# Redesigning a minibinder against a glycerol-3-phosphate dehydrogenase domain protein

The target is the glycerol-3-phosphate dehydrogenase NAD-dependent N-terminal domain-containing protein from Gammaproteobacteria.

Target sequence: MAEQQINVAVLGGGSFGTALASIAADNGARVRQWMRDETLVSQINNEHLNGRYLPHYLMNPAVHASSDIQAVLADAELVLIAIPSKAFRSVVQAAKAWLTPNQILVSTTKGIEQEGFLLMSQVLEQETGFSHIGVIAGPNLASEIADKQLTATVIASADPLTRTRVQQALGCRYFRVYASDDRHGVELGGALKIYTPLPQAWRLR

Starting binder: GELEKYRRLRAKVDEAAEKAQNATTPDDALKWMQALSVHFDKLYDAFPNDPDVQQLAFDTLELMEKLYAKLKRLNAEAKAARQ

Computed backbone of the complex, before any changes:
Amino acid sequence: MAEQQINVAVLGGGSFGTALASIAADNGARVRQWMRDETLVSQINNEHLNGRYLPHYLMNPAVHASSDIQAVLADAELVLIAIPSKAFRSVVQAAKAWLTPNQILVSTTKGIEQEGFLLMSQVLEQETGFSHIGVIAGPNLASEIADKQLTATVIASADPLTRTRVQQALGCRYFRVYASDDRHGVELGGALKIYTPLPQAWRLR
Amino acid sequence: GELEKYRRLRAKVDEAAEKAQNATTPDDALKWMQALSVHFDKLYDAFPNDPDVQQLAFDTLELMEKLYAKLKRLNAEAKAARQ
Repeated sequence: MAEQQINVAVLGGGSFGTALASIAADNGARVRQWMRDETLVSQINNEHLNGRYLPHYLMNPAVHASSDIQAVLADAELVLIAIPSKAFRSVVQAAKAWLTPNQILVSTTKGIEQEGFLLMSQVLEQETGFSHIGVIAGPNLASEIADKQLTATVIASADPLTRTRVQQALGCRYFRVYASDDRHGVELGGALKIYTPLPQAWRLR
Repeated sequence: GELEKYRRLRAKVDEAAEKAQNATTPDDALKWMQALSVHFDKLYDAFPNDPDVQQLAFDTLELMEKLYAKLKRLNAEAKAARQ
């Protein structure tokens, strides 16, 4: 039997969102990446490069970029949100008309929203009310991922489906995705750059 | 020397932690939490294999969770006082 393909949407055209989109495509996912910049959309689709934010990185050519957020979100099972914290809420508000409650929403954004001191996953909860919410956090640099240097990150969610789907979409030989059920602690550590030096807690979960 | 560098960087971490714990407004609490993060990152980068620094990473994360709870409480109190 053919292996089931995962449909992944990536919101954001920055360096980290681009790296994640390409990893997911390398793993066989159908990947659509959203960004407002039409020049960047054209460059990704025609040249498989993000010259503005991740120069010299040749992306997987199966990644499809679009400025049409509805088209990017259509049939997506997993939505990775790689939007800077200042724009996070407004992009989520624009996207939510095209989201359905069964979709998995994962913030990859480090930060605290200034006006309520909310973490990004809390912004997602406020705007959507969805059950499948996760956070990817870790000391990763997009350039390390682009160079396929061994690195690791954490998917944190109380929802086991969210943890499993993210590991399936992103885990590979050079990008290890560990799971945690402690969304709040992992997200806060990422937002404030406090990472434990001993990954034993990650292995034990 | 290395000992003097350690003492200087550690003092910055300890000061930021104390000021964050003693903050009485949400903006000051966040300011000192961010300073704590910056100074701890510098200490960790300089001495990543020091056992005291490795233990401090766990202690600082635990403290940050408590400080975030404090930040949210201070914000709620400030909001209620405006109404």

Every structure and every gain, loss or tie described here is computed, not measured.

## Trial 1: S37D/Y68F

On binder helix 2, S37 hydrogen-bonds to the target's L192 backbone. On helix 3, Y68 hydrogen-bonds to target Q122 and the F117 backbone while resting against L119, H184 and L188. Due to S37D/Y68F, the predicted interaction is undermined, and the starting design remains the baseline. No reliable pose emerges; losing the tyrosine hydroxyl or putting charge beside a leucine could be responsible.

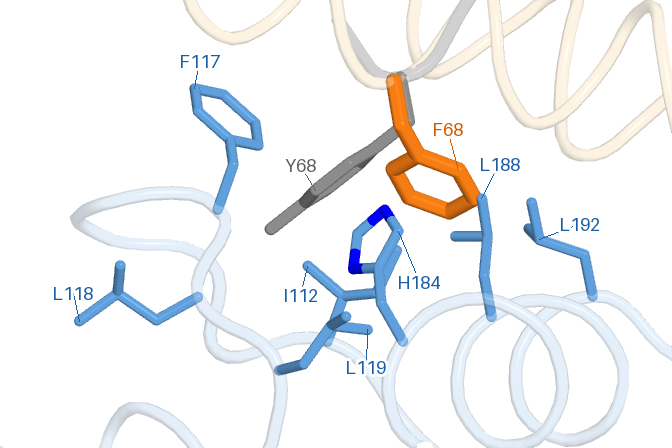
Y68F, overlaid on the baseline pose near target F117 and H184, with the old side chain gray, the new one orange and target residues blue. Throughout, dashed lines are the polar contacts of just the one model drawn; a bond that most other predictions lack is treated as absent in the text.

## Trial 2: S37Q/Q54L

Binder S37, the partner of target L192, grows longer, while Q54 on helix 3, without a steady partner, becomes hydrophobic. In summary, the prediction is a neutral change, and the baseline stays. Both new residues merely graze the target. The pose shifts, gaining contacts at target I112 and Q114 that may offset losses at L192, I194 and P197.

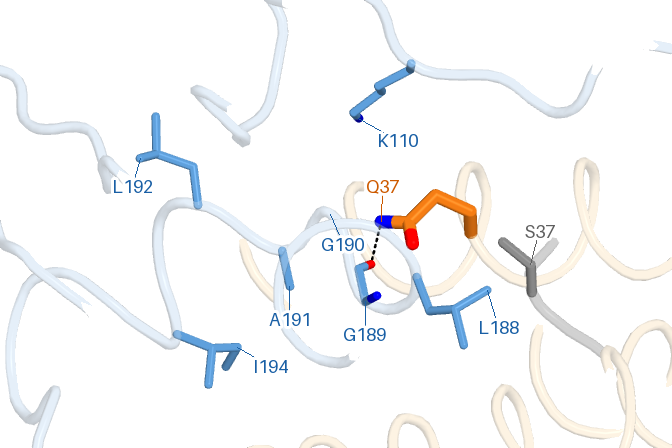
S37Q beside target L188 through L192.

## Trial 3: D41E/N75D

Binder D41 on helix 2 has no steady contact, and N75 on helix 3 lies against target F117. Modelled engagement of the target intensifies, making this variant the baseline. Neither position changes partners, but binder K79 gains a salt bridge to target E115. The benefit may be indirect, and neither replacement can be credited alone.

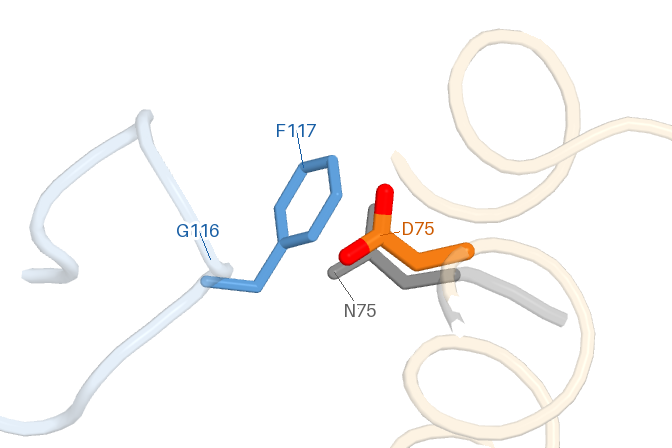
N75D beside target G116 and F117.

## Trial 4: S37G/Y44S

Two helix 2 residues shrink: S37, hydrogen-bonded to the target's L192 backbone, and Y44, which has no steady partner. S37G/Y44S is expected to improve binding greatly and is carried forward. G37 only brushes the target and S44 stays free, but binder M33 now meets target L192, and binder E41 forms a salt bridge with target K193. Less bulk may let the helix settle closer.

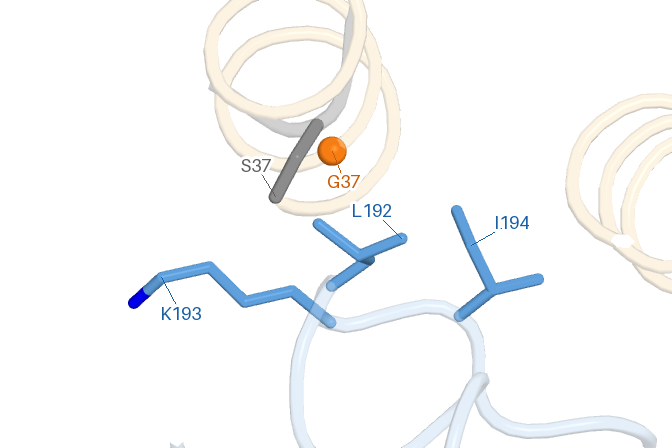
S37G beside target L192, K193 and I194.

## Trial 5: P26I/F58D

Binder P26 on helix 2 touches target F117, and F58 on helix 3 covers target T196 and P197. Against the baseline, predicted binding is far weaker. Both new residues make only glancing contact, and the binder's M33 and Y68 lose target L192 and L119, respectively. Aspartate is probably a poor substitute for a ring lying against proline, though P26I may contribute.

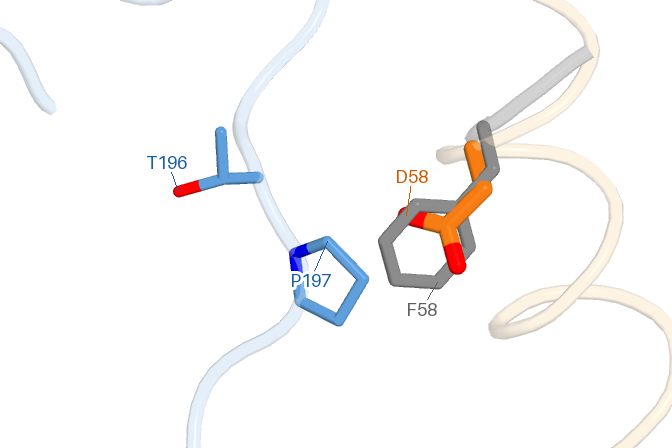
F58D beside target T196 and P197.

## Trial 6: F58S/K79I

These helix 3 replacements remove the ring on target T196 and P197 and the lysine paired with target E115. Due to F58S/K79I, the computed interaction is severely undermined. Neither new residue holds a steady contact: serine is presumably too small, and isoleucine cannot form a salt bridge.

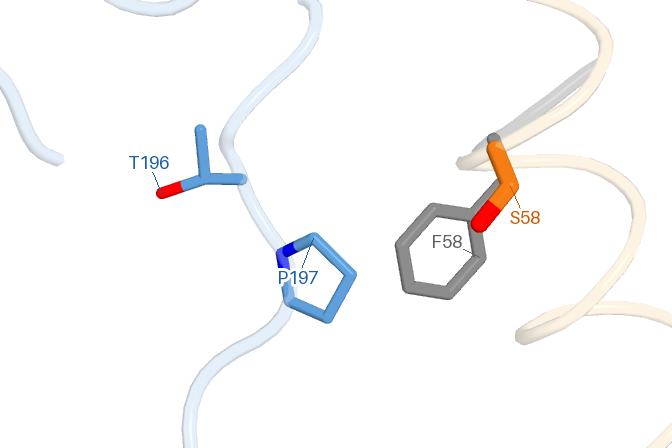
F58S beside target T196 and P197.

## Trial 7: D27E/D75E

Binder D27 on helix 2 skims target F117, while D75 rests against it. Each gains one methylene group. The predicted verdict is a large setback. The binder cannot be placed reliably, so contacts offer no explanation for the cost of such conservative replacements.

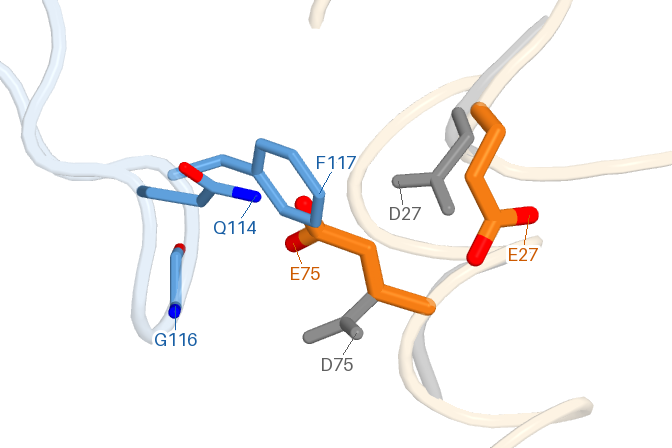
D27E/D75E, overlaid on the baseline pose near target Q114, G116 and F117.

## Trial 8: E41Y/L71H

Binder E41 pairs with target K193, and L71 on helix 3 leans on target F117. Predicted engagement by this variant wanes sharply. There is no trustworthy pose, but removing a charge pair and making a hydrophobic contact polar could both hurt.

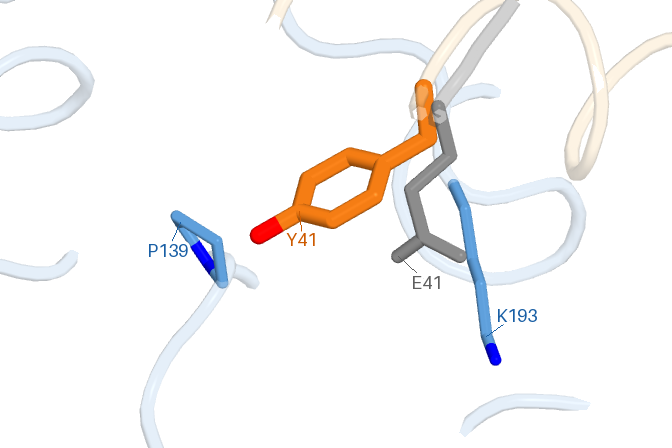
E41Y with target P139 and K193.

## Trial 9: V38I/E41K

On helix 2, V38 grazes target K193, the salt-bridge partner of binder E41. V38I/E41K is expected to weaken binding substantially. I38 remains peripheral, and K41 loses the bridge. Setting one lysine beside another is the likely problem.

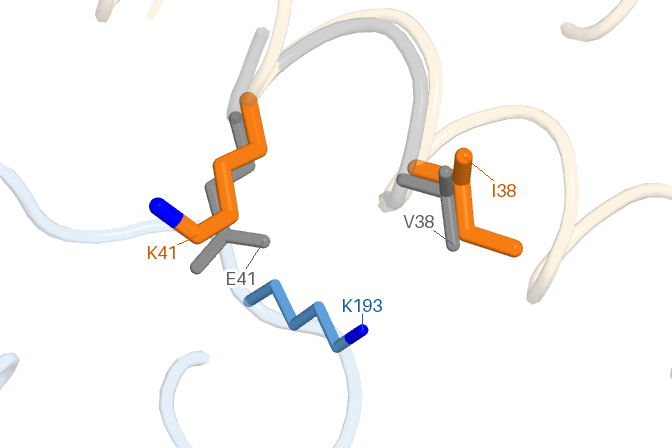
V38I/E41K beside target K193.

## Trial 10: A57M/M64W

On helix 3, A57 meets target T196, and M64 sits against target L192 and I194. Compared with the baseline, computed binding is much weaker. Yet M57 adds target P197, W64 adds packing and a backbone hydrogen bond at target L188, and binder E65 hydrogen-bonds to target H184. Meanwhile, binder E41 and Q54 lose target K193 and P197, respectively, suggesting that extra bulk disturbs the fit elsewhere.

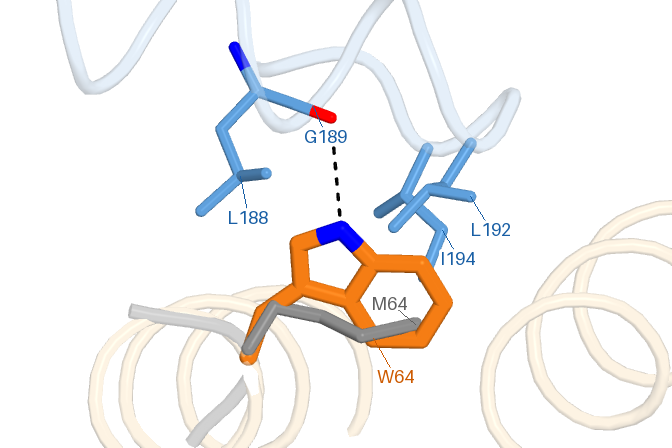
M64W beside target L188, L192 and I194.

## Trial 11: L61A/D75E

Helix 3 residue L61, against target I194, is shortened, and D75, against target F117, is lengthened. With these replacements, the modelled interaction is badly undermined. No dependable pose is found. The same happens in trial 7, casting suspicion on the shared D75E without isolating it.

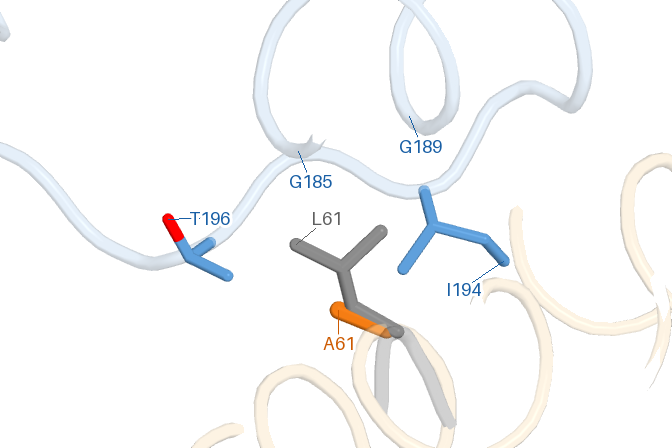
L61A, overlaid on the baseline pose near target I194 and T196.

## Trial 12: E41A/K72M

Binder E41 bridges to target K193, and K72 on helix 3 hydrogen-bonds to the target's G116 backbone. In sum, E41A/K72M is a predicted setback. Both new side chains make only faint contact. Neither can supply the original polar interaction, which probably explains the loss.

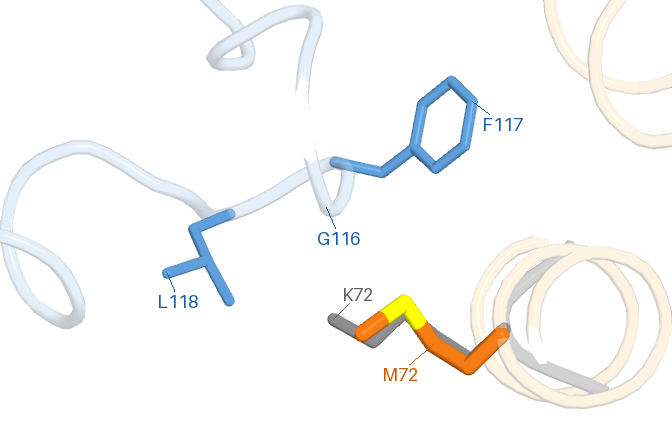
K72M beside target G116, F117 and L118.

## Trial 13: K72H/D75L

Binder K72 and D75 contact target neighbours G116 and F117, respectively. Computed engagement of the target falls steeply. H72 hydrogen-bonds to the F117 backbone instead and L75 lies against both target residues, while binder M33 loses target L192. These contacts do not readily explain so large a drop.

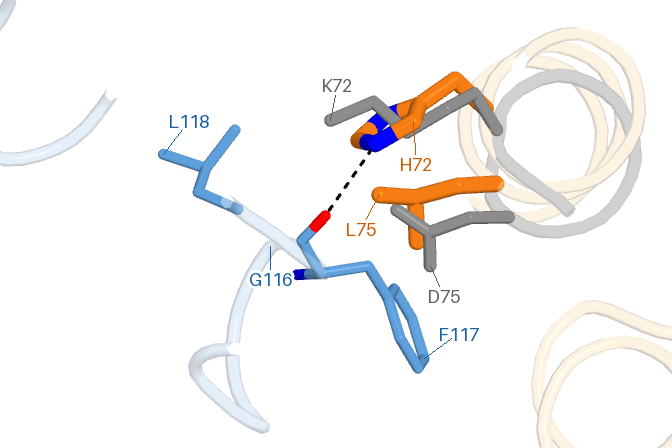
K72H/D75L beside target G116, F117 and L118.

## Trial 14: L61A/E65R

On helix 3, L61 touches target I194, while E65 rests on target L188, near the like charge of target D182. L61A/E65R is expected to improve binding and becomes the baseline. R65 forms a salt bridge with D182, and A61 scarcely reaches the target. Binder E41 loses its packing against target K193 but keeps the bridge. Turning repulsion into attraction plausibly outweighs the lost packing, although neither replacement is tested alone.

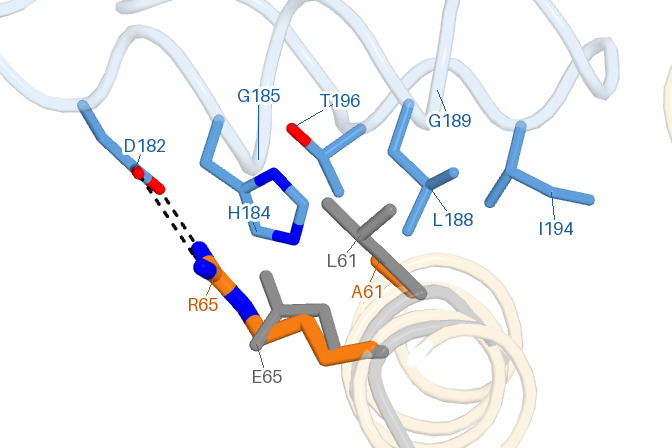
L61A/E65R with target D182, L188, I194 and T196.

## Trial 15: Q34F/T60S

Q34 on helix 2 brushes target L192, and T60 on helix 3 contacts target I194. Relative to the baseline, predicted binding is weaker. F34 now presses against L192 and S60 retains I194, so the contacts leave this result unexplained.

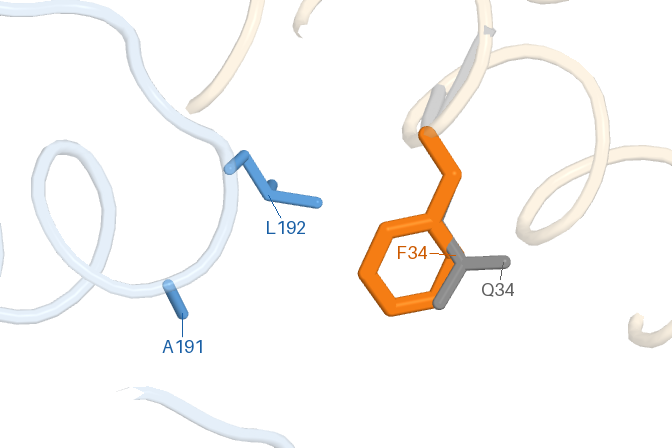
Q34F beside target A191 and L192.

## Trial 16: E41Y/K79L

Binder E41 and K79 form salt bridges with target K193 and E115, respectively. Due to E41Y/K79L, the predicted interaction suffers greatly. The pose is uncertain, but neither new residue is charged, so losing both bridges is a reasonable explanation.

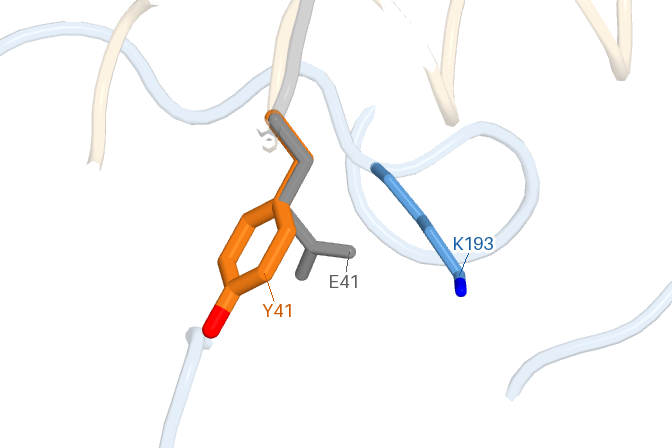
E41Y, overlaid on the baseline pose near target K193.

## Trial 17: Y68A/D75K

Binder Y68 combines hydrogen bonds to target F117 and Q122 with packing against L119, H184 and L188; binder D75 also touches F117. The computed summary is a major setback. No convincing pose results. Removing the ring probably leaves a gap, and the charge reversal may add to the cost.

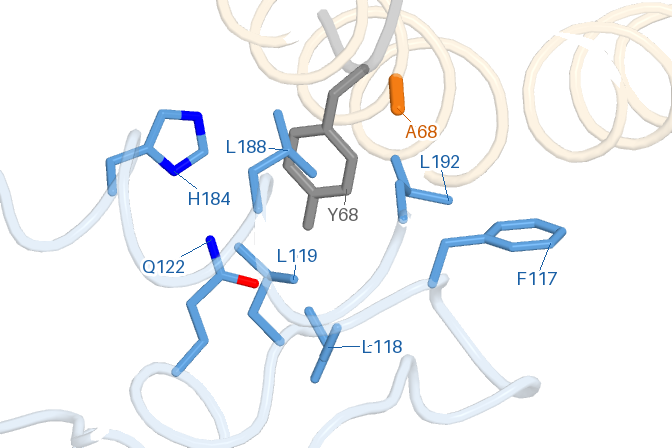
Y68A, overlaid on the baseline pose near target L119, Q122, H184 and L188.

## Trial 18: L30F/Y68E

L30 on helix 2 rests on target F117, and binder Y68 hydrogen-bonds to that residue's backbone and to target Q122. Predicted engagement by this variant wanes. F30 additionally reaches target I112 and Q114. E68 hydrogen-bonds to target H184 and keeps L188, but loses the tyrosine's other partners, which the gains apparently cannot offset.

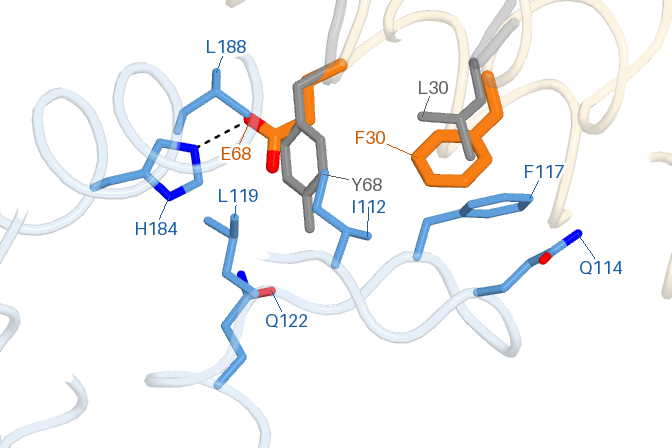
L30F/Y68E with target I112, Q114, F117, H184 and L188.

## What the target wants from a binder

The best design comes from trial 14 and carries S37G/D41E/Y44S/L61A/E65R/N75D. It is predicted to bind far better than the starting design, with a confidently modelled interface.

Final binder: GELEKYRRLRAKVDEAAEKAQNATTPDDALKWMQALGVHFEKLSDAFPNDPDVQQLAFDTAELMRKLYAKLKRLDAEAKAARQ

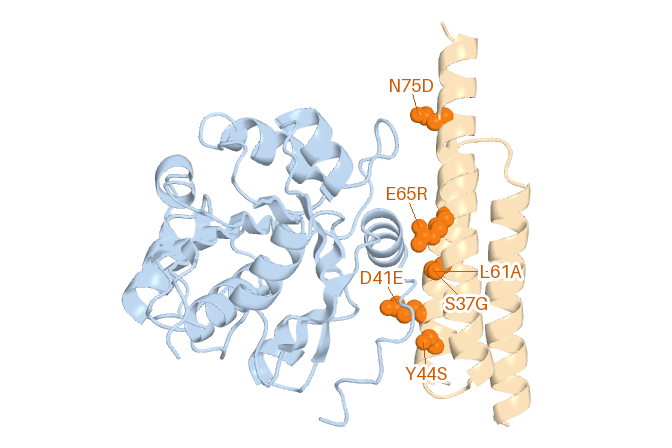
The final complex, with the target pale blue, the binder pale orange and side chains that differ from the start as orange spheres.

The predictions favor a largely hydrophobic face on helices 2 and 3. Binder P26, L30 and L71 gather around target F117; binder M33, F40, T60 and M64 cover target L188, L192 and I194; and binder Q54, A57 and F58 meet target T196 and P197. An aromatic ring appears to suit position 58, and tyrosine at 68 supplies both packing and hydrogen bonds.

Around this face, the predictions favor complementary charges: binder E41, R65 and K79 opposite target K193, D182 and E115. They also favor glycine at binder position 37, lysine at 72 and aspartate at 75.

They disfavor breaking those charge pairs, removing the rings at 58 or 68, and enlarging 57 and 64 together; additional contacts alone do not ensure a better prediction. Because every trial pairs two replacements, preferences at individual positions remain inferences.